# Tuning a minibinder against an endolysin

Target sequence (endolysin, possibly a single domain): MLKRMVVGGLSLTAAGLISIATWEGFKEEAYIPVPGDVPTIGFGSTEGVKLGDTISVPDALNRLEADVRVAEDAVRSCVTVPLMPYEFDAYVSLAYNIGRSNFCGSTLVKKLNAGDYRGACEEIKRWHFASGKSLKGLVDRRAAEYRRCIGEVQ

Starting binder, 93 residues: MDSDFIEEIIEVMAEYQEIFTLQEILQFIAMIQKYENKNPDAEPDVEDVKDIFNKIIWEKNNLNGDSGDDDDRRRRRRRRRRRRRRRRDDDDD

This is the structural model for those sequences.
């Protein structure tokens, strides 16, 4: 008997964290994902990262945990309606990738806070551009997050 | 990594959550991705990943530490010779 829960009581599941880590990938050395992006390392970490930096697996996992908490806080801060745990996982995954400002300012969050749960899930699929170009990897990732959002993947 | 492979890895990792801690699973994900970064022409499939997991599961159940390659080699030698084994079981077949 599944029901939506207030977001303050939700945390990313282990399955959600596995999904984020696998989609982000792991890089030992700082790189620029696409032209115009900031330096990135580990599982998609960007704060304080400079080209030339390296990271160990244990340190990258610590950064992943911290970055996930930031994404969770973003979802909790701007979503005012209850969610299923799998919806929360999907939105944390999206917020992790696109950032708090983009997530909270999105049409997705407007629809979600208006009670349009399915319409909010559909908005996930729009976030597939980097530097003005649609990337197949982002299209595929958004599709996976969408399937989680509508309850097809847990 | 290819998106289909990513989704297959996620499914495999979800199956093994009952055997491995989340920390161990995340470390394994990182190791797979380090391998792919160093071997961009490699085309591993889900069976290659399962073989690695089975090796790790065997080590965990036997508490043999960090001798995975040696243990895997011994298991392969056992498999090749098992048809002739009928009377004495020892670890150095």
């Amino acid at each position: 008997m599944l029901k939506r829960m207030v977001v303050g009581g939700l945390s990313l599941t282990a399955a959600g964290l596995i999904s984020i880590a696998t989609w982000e990938g792991f890089k030992e050395e700082a790189y620029i994902p696409v032209p115009g992006d900031v330096p990135t390392i580990g599982f998609g970490s960007t704060e304080g990262v400079k080209l030339g930096d390296t990271i160990s697996v244990p340190d990258a996992l610590n950064r992943l945990e911290a970055d996930v908490r930031v994404a969770e806080d973003a979802v909790r801060s701007c979503v005012t309606v209850p969610l299923m745990p799998y919806e929360f996982d999907a939105y944390v995954s999206l917020a992790y990738n696109i950032g708090r400002s983009n997530f909270c300012g999105s049409t997705l969050v407007k629809k979600l806070n208006a009670g349009d749960y399915r319409g909010a899930c559909e908005e996930i699929k729009r976030w597939h551009f980097a530097s003005g170009k649609s990337l197949k990897g982002l299209v595929d990732r958004r599709a996976a997050e969408y399937r989680r959002c509508i309850g097809e993947v847990q | 990594m290819d998106s289909d492979f990513i989704e297959e890895i996620i499914e495999v990792m979800a199956e093994y959550q009952e055997i491995f801690t989340l920390q161990e699973i995340l470390q394994f994900i990182a190791m797979i991705q380090k391998y792919e970064n160093k071997n961009p022409d490699a085309e591993p499939d889900v069976e290659d990943v399962k073989d690695i997991f089975n090796k790790i599961i065997w080590e965990k159940n036997n508490l043999n530490g960090d001798s995975g390659d040696d243990d895997d080699r011994r298991r392969r030698r056992r498999r090749r010779r098992r048809r002739r084994r009928r009377r004495r079981d020892d670890d150095d077949d």

The site is mostly helical. Binder helix 1 lies along the target's Ile18, Thr22 and Trp23, reaching Asp140 and Arg147. Helix 2 runs from the target's Ala14 and Leu17 to a loop spanning Gly25 to Glu28. All structures and binding effects here are computed, and none has been measured.

## 1. E7Y/Q27N

Binder Glu7 packs against target Trp23 and forms a salt bridge with Arg147, while binder Gln27 grazes target Val57 and Leu61. What do tyrosine and asparagine do in their places?

Result: The mutant is expected to be a much weaker binder. No reliable pose emerges, so its contacts are unknown. Removing the charge that pairs with Arg147 is a plausible cause, though both mutations could contribute.

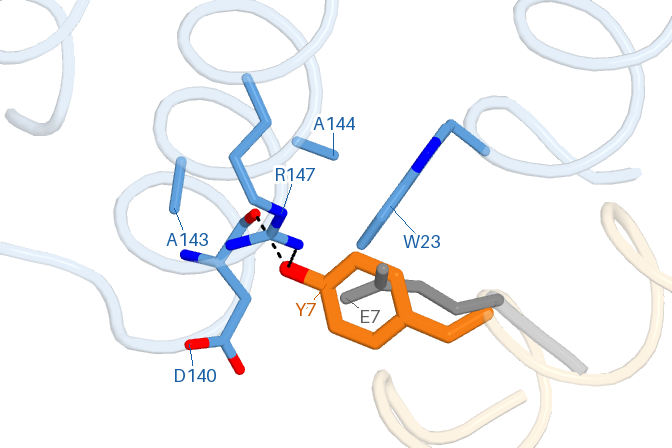
E7Y near target Trp23, Asp140 and Arg147, with the old side chain gray, the new one orange and target residues blue. Only one of the repeated predictions is pictured each time, with dashes for its possible hydrogen bonds; the description keeps to bonds found in a majority of the models.

## 2. I6K

Binder Ile6 rests on target Thr22 and Trp23. How does lysine compare?

Result: A stronger binder is expected, and I6K is carried forward. The pose shifts, and Lys6 keeps both contacts while hydrogen bonding to the Trp23 backbone. Its long, flexible chain probably suits this spot by combining nonpolar packing with a polar tip.

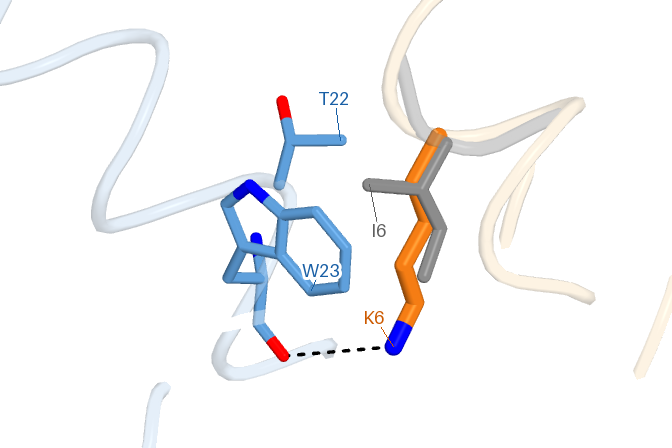
I6K beside target Thr22 and Trp23.

## 3. Q23V/K38N

Binder Gln23 only brushes target Leu61, and binder Lys38 has no lasting target contact. What follows from shortening both?

Result: Expected binding is about level with the best design so far, which stays. Although the pose shifts, neither position gains a contact, suggesting that both are peripheral.

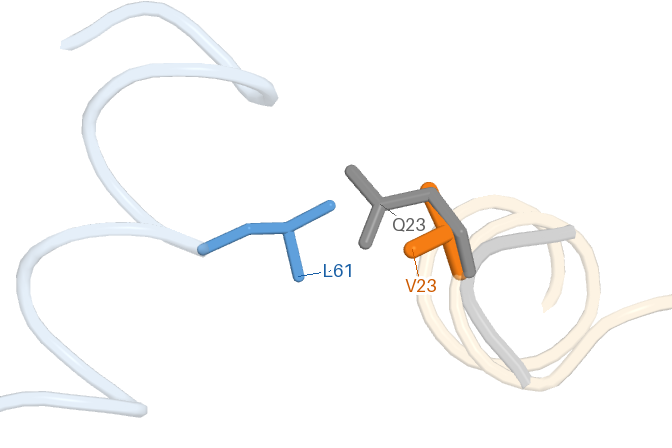
Q23V beside target Leu61.

## 4. K6H/E7M

Binder Lys6 touches target Thr22 and Trp23, and binder Glu7 touches Trp23 and Arg147. How do histidine and methionine fare?

Result: This pair is expected to make a much weaker binder. In a shifted pose, His6 touches only Thr22 and Met7 has no stable partner. Losing the salt bridge and this hold on Trp23 likely outweighs a hydrogen bond gained between binder Asn37 and target Lys27.

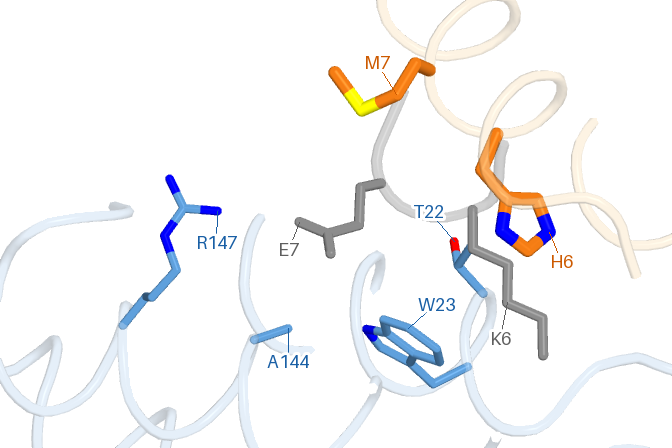
K6H/E7M near target Thr22, Trp23 and Arg147.

## 5. I10V/Q23K

Binder Ile10 lies against target Ser19, Thr22 and Trp23, and binder Gln23 skims target Leu61. What happens with valine and lysine?

Result: A weaker binder is expected. Val10, one carbon smaller, no longer reaches Trp23, while binder Lys23 remains marginal. Reduced packing may be responsible, but the added charge cannot be excluded.

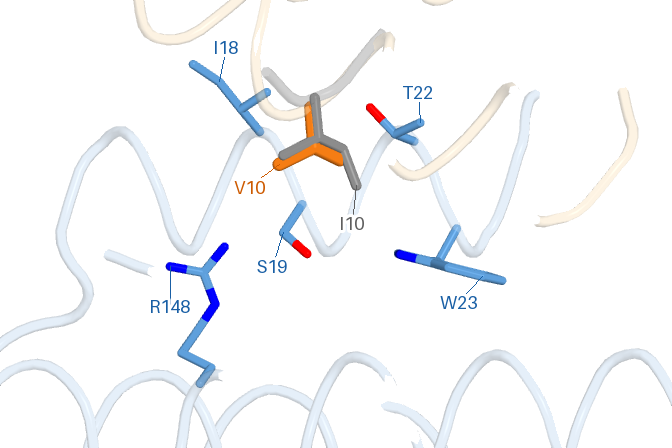
I10V near target Ser19, Thr22 and Trp23.

## 6. I9F/Q23T

Binder Ile9 contacts target Thr22, and binder Gln23 sits at the edge of target Leu61. What do phenylalanine and threonine change?

Result: The mutant is expected to be a comparable binder and is not kept. Both new residues retain the old partners, but the pose moves. Binder Glu7 gains target Ala144, and binder Gln33 hydrogen bonds to the target's Ala21 backbone. These gains may offset losses at target Trp23: the bond from Lys6 and packing by Glu7 and Ile10.

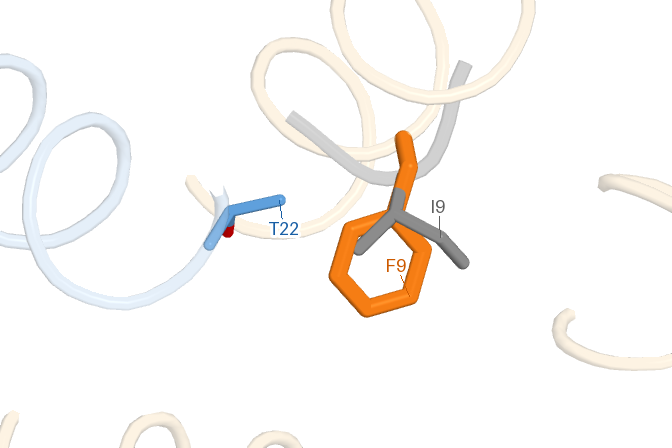
I9F beside target Thr22.

## 7. S3K/L22V

Binder Ser3 touches target Trp23 and hydrogen bonds to Asp140. Binder Leu22 covers target Ala14, Leu17 and Ile18. How do lysine and valine perform?

Result: The expectation is a much weaker binder. Lys3 touches Asp140 without the hydrogen bond, and Val22 reaches only Ala14. Binder Lys6, Glu7 and Ile9 also lose interactions. Both helices appear to loosen, and either mutation could be responsible.

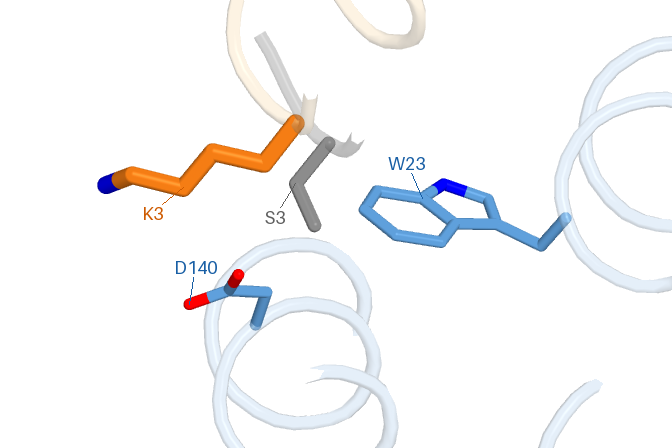
S3K beside target Trp23 and Asp140.

## 8. K6H

Binder Lys6 packs against target Thr22 and Trp23 and bonds to the latter's backbone. What does histidine do alone?

Result: It is expected to give a much weaker binder. His6 keeps the packing but lacks the bond. Binder Glu7 and Ile10 leave Trp23, and Ile9 leaves Thr22, while binder Asn37 gains target Lys27. The shorter, stiffer side chain may seat helix 1 poorly, though mutant 6 tolerates similar losses, so contacts explain this only partly.

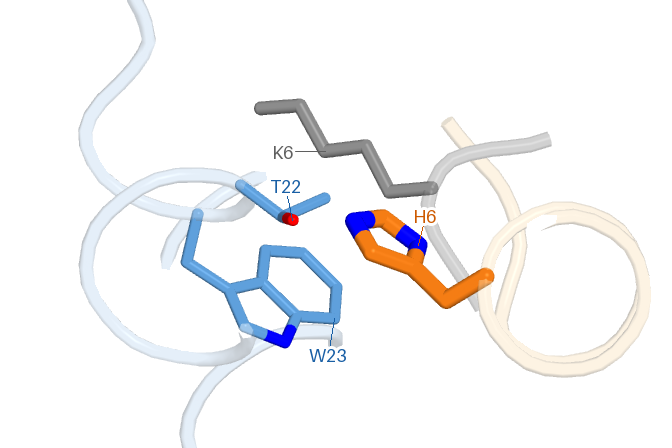
K6H beside target Thr22 and Trp23.

## 9. D72Q

Binder Asp72 sits in a loop with no consistent target contact. What is the effect of removing its charge?

Result: Expected binding is essentially unchanged, and the mutation is not kept. Gln72 also stays off the target, which likely explains this, although binder Asn37 gains a hydrogen bond to target Lys27.

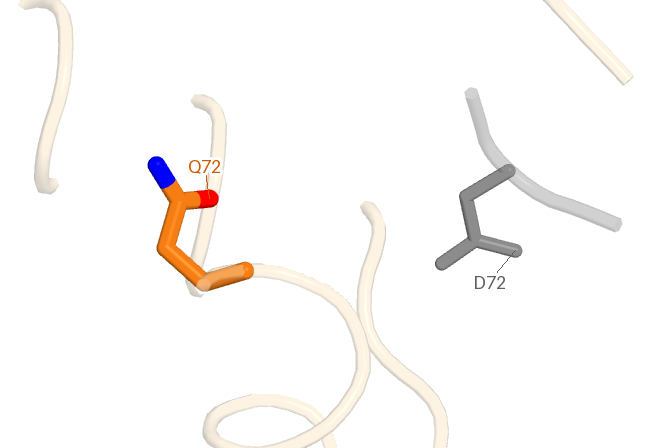
D72Q, with the old binder overlaid on the new pose and no target residue near enough to draw.

## 10. S3R/E7Q

Binder Ser3 bonds to target Asp140, binder Glu7 pairs with target Arg147, and both touch Trp23. What comes of arginine and glutamine here?

Result: The mutant is expected to be a far weaker binder. Arg3 touches Asp140 without the hydrogen bond and brings positive charge near Arg147. Neutral Gln7 only skims Trp23 and Ala144. Attraction to Arg147 has probably given way to repulsion.

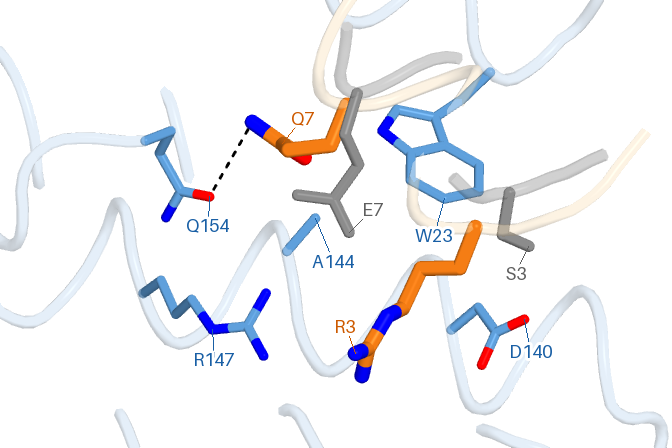
S3R/E7Q near target Trp23, Asp140 and Arg147.

## 11. A14V/Q33F

Binder Ala14 has no persistent target contact, and binder Gln33 lies on target Gly25 and Phe26. How do larger nonpolar residues fare?

Result: A stronger binder is expected, so both mutations join I6K in the best design so far. Val14 reaches target Ala15 and Ile18, Phe33 adds target Thr22, and binder Asn37 packs against target Lys27. Burying more nonpolar surface probably helps, though the mutations' shares are unresolved.

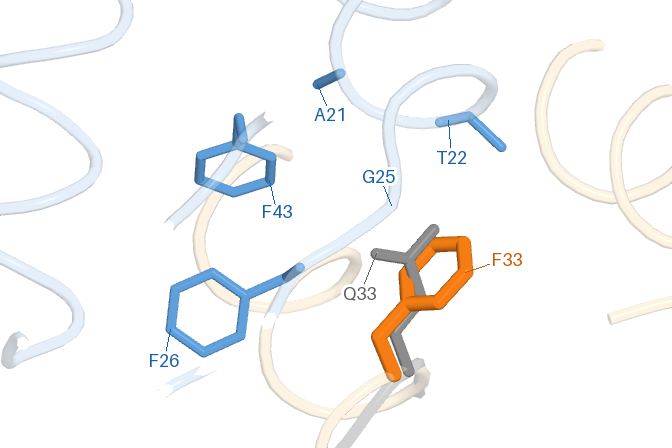
Q33F near target Thr22, Gly25 and Phe26.

## 12. F33S

Binder Phe33 spans target Thr22, Gly25 and Phe26. What happens when it becomes serine?

Result: An equally strong binder, roughly, is expected, and Phe33 stays. In a shifted pose, Ser33 gives up Thr22 but hydrogen bonds to the Phe26 backbone, and binder Asn37 bonds to target Lys27. Polar contacts may compensate for the ring, or Val14 may supply much of the earlier gain.

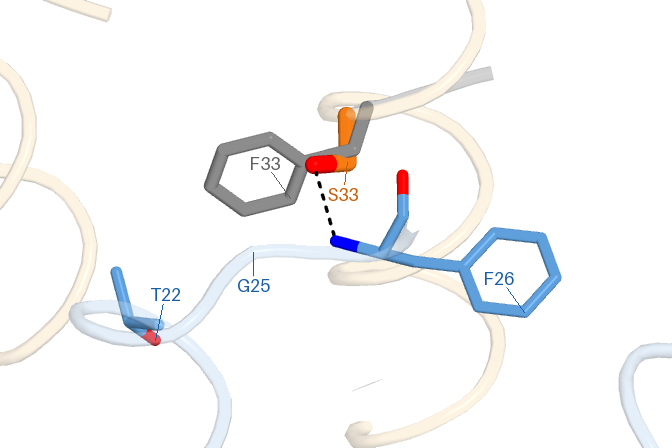
F33S near target Thr22, Gly25 and Phe26.

## 13. E7M/A30P

Binder Glu7 contacts target Trp23 and Arg147, and binder Ala30, within helix 2, contacts target Phe26 and Val57. What do methionine and proline do?

Result: Together they are expected to yield a much weaker binder. Met7 packs against Trp23 and Ala144 but cannot form the salt bridge. Binder Pro30 and Ile29 gain target Phe43, while binder Ile9, Val14 and Leu26 each lose a contact. Both the missing charge and proline's tendency to disrupt helices could contribute.

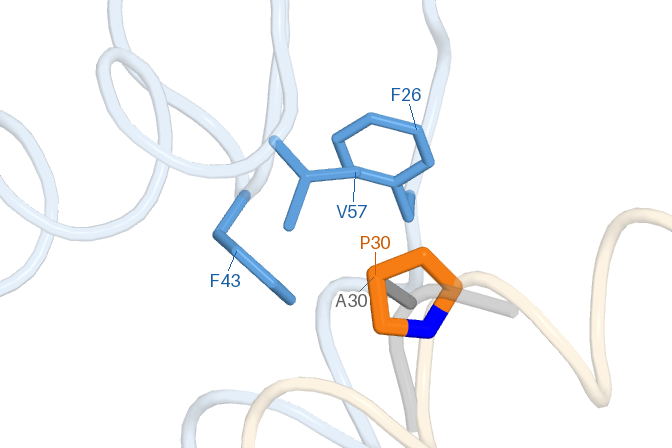
A30P near target Phe26, Phe43 and Val57.

## 14. Q27F/F33S

Binder Gln27 lightly touches target Val57 and Leu61, and binder Phe33 covers target Thr22, Gly25 and Phe26. What if position 27 takes a ring and position 33 takes serine?

Result: Little change in binding is expected, and neither mutation is kept. The pose shifts, binder Phe27 settles on Val57, and Ser33 again bonds to the target's Phe26 backbone. Since F33S alone is neutral, the new ring seems to add little.

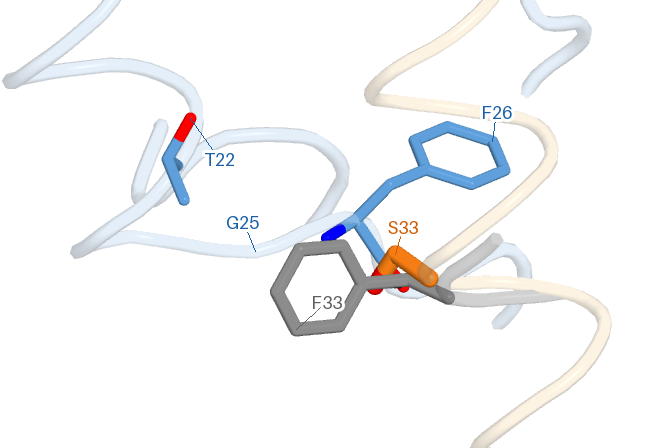
F33S beside target Thr22, Gly25 and Phe26.

## 15. K6H/N37Y

Binder Lys6 packs against and bonds to target Trp23, also touching Thr22. Binder Asn37 bonds to the target's Phe26 backbone and touches Lys27. How do histidine and tyrosine compare?

Result: This mutant is expected to be a weaker binder. Both residues keep their packing but lose the backbone bonds, and binder Ser3 and Glu7 slip off Trp23. Given mutant 8, His6 could account for the decline, leaving Tyr37's effect uncertain.

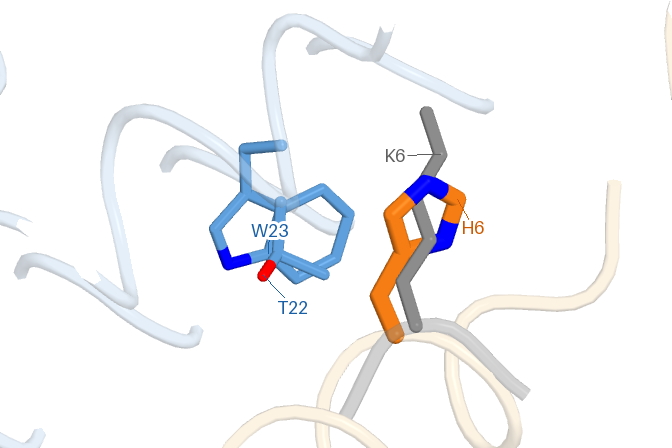
K6H near target Thr22 and Trp23.

## 16. M13Y/F53L

Binder Met13 makes only glancing contact with target Ile18, and binder Phe53, in helix 3, has no regular target contact. What do tyrosine and leucine bring?

Result: The mutant is expected to be a stronger binder, and both mutations are kept. Tyr13 packs against Ile18 and binder Ala30 gains target Phe43, while binder Ile9, Leu22 and Leu26 each shed a contact. The broad ring may cover Ile18 better, but Leu53, still off the target, could act through the binder's fold.

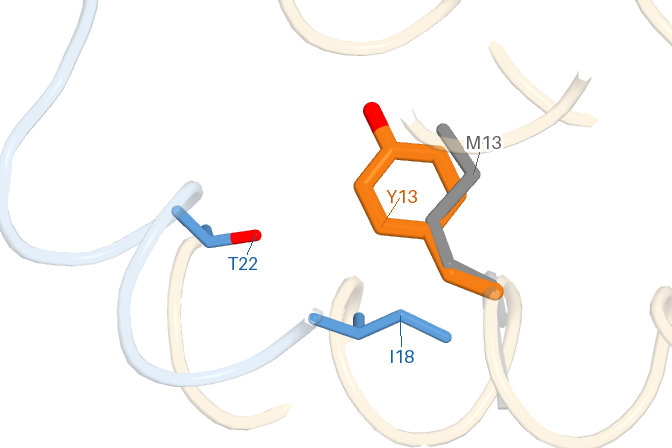
M13Y near target Ile18 and Thr22.

## The final design

The best design overall carries I6K/M13Y/A14V/Q33F/F53L. It is expected to be a much stronger binder than the start, and its interface is predicted with confidence.

Final sequence: MDSDFKEEIIEVYVEYQEIFTLQEILQFIAMIFKYENKNPDAEPDVEDVKDILNKIIWEKNNLNGDSGDDDDRRRRRRRRRRRRRRRRDDDDD

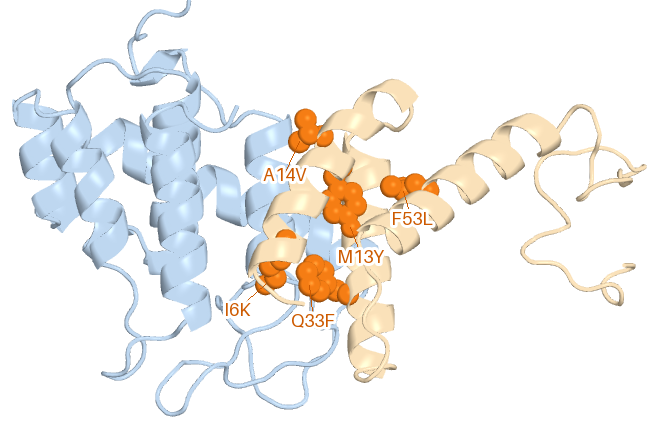
The final complex, with the target pale blue, the binder pale orange and side chains that differ from the start as orange spheres.

## What this target wants

Around target Trp23, Asp140 and Arg147, the predictions favor a binder with small, hydrogen-bonding Ser3, flexible Lys6, acidic Glu7 and nonpolar Ile10. Lys6 has the most direct support, although its backbone bond is absent from the final model. Every mutant replacing Ser3 or Glu7 is predicted to bind much more weakly, but each carries a second mutation.

Across the target's Ala14 to Ala21 stretch, the predictions favor nonpolar cover from binder Tyr13, Val14, Leu22, Ile25, Leu26 and Ile29. At the target loop, binder Ala30 packs against Phe26, Lys34 pairs with Glu28 and Asn37 supplies hydrogen bonds, while position 33 accepts phenylalanine or serine.

The predictions argue against histidine at binder position 6. Less directly, they disfavor a long positive side chain at 3, loss of negative charge at 7, shorter side chains at 10 or 22, and proline at 30.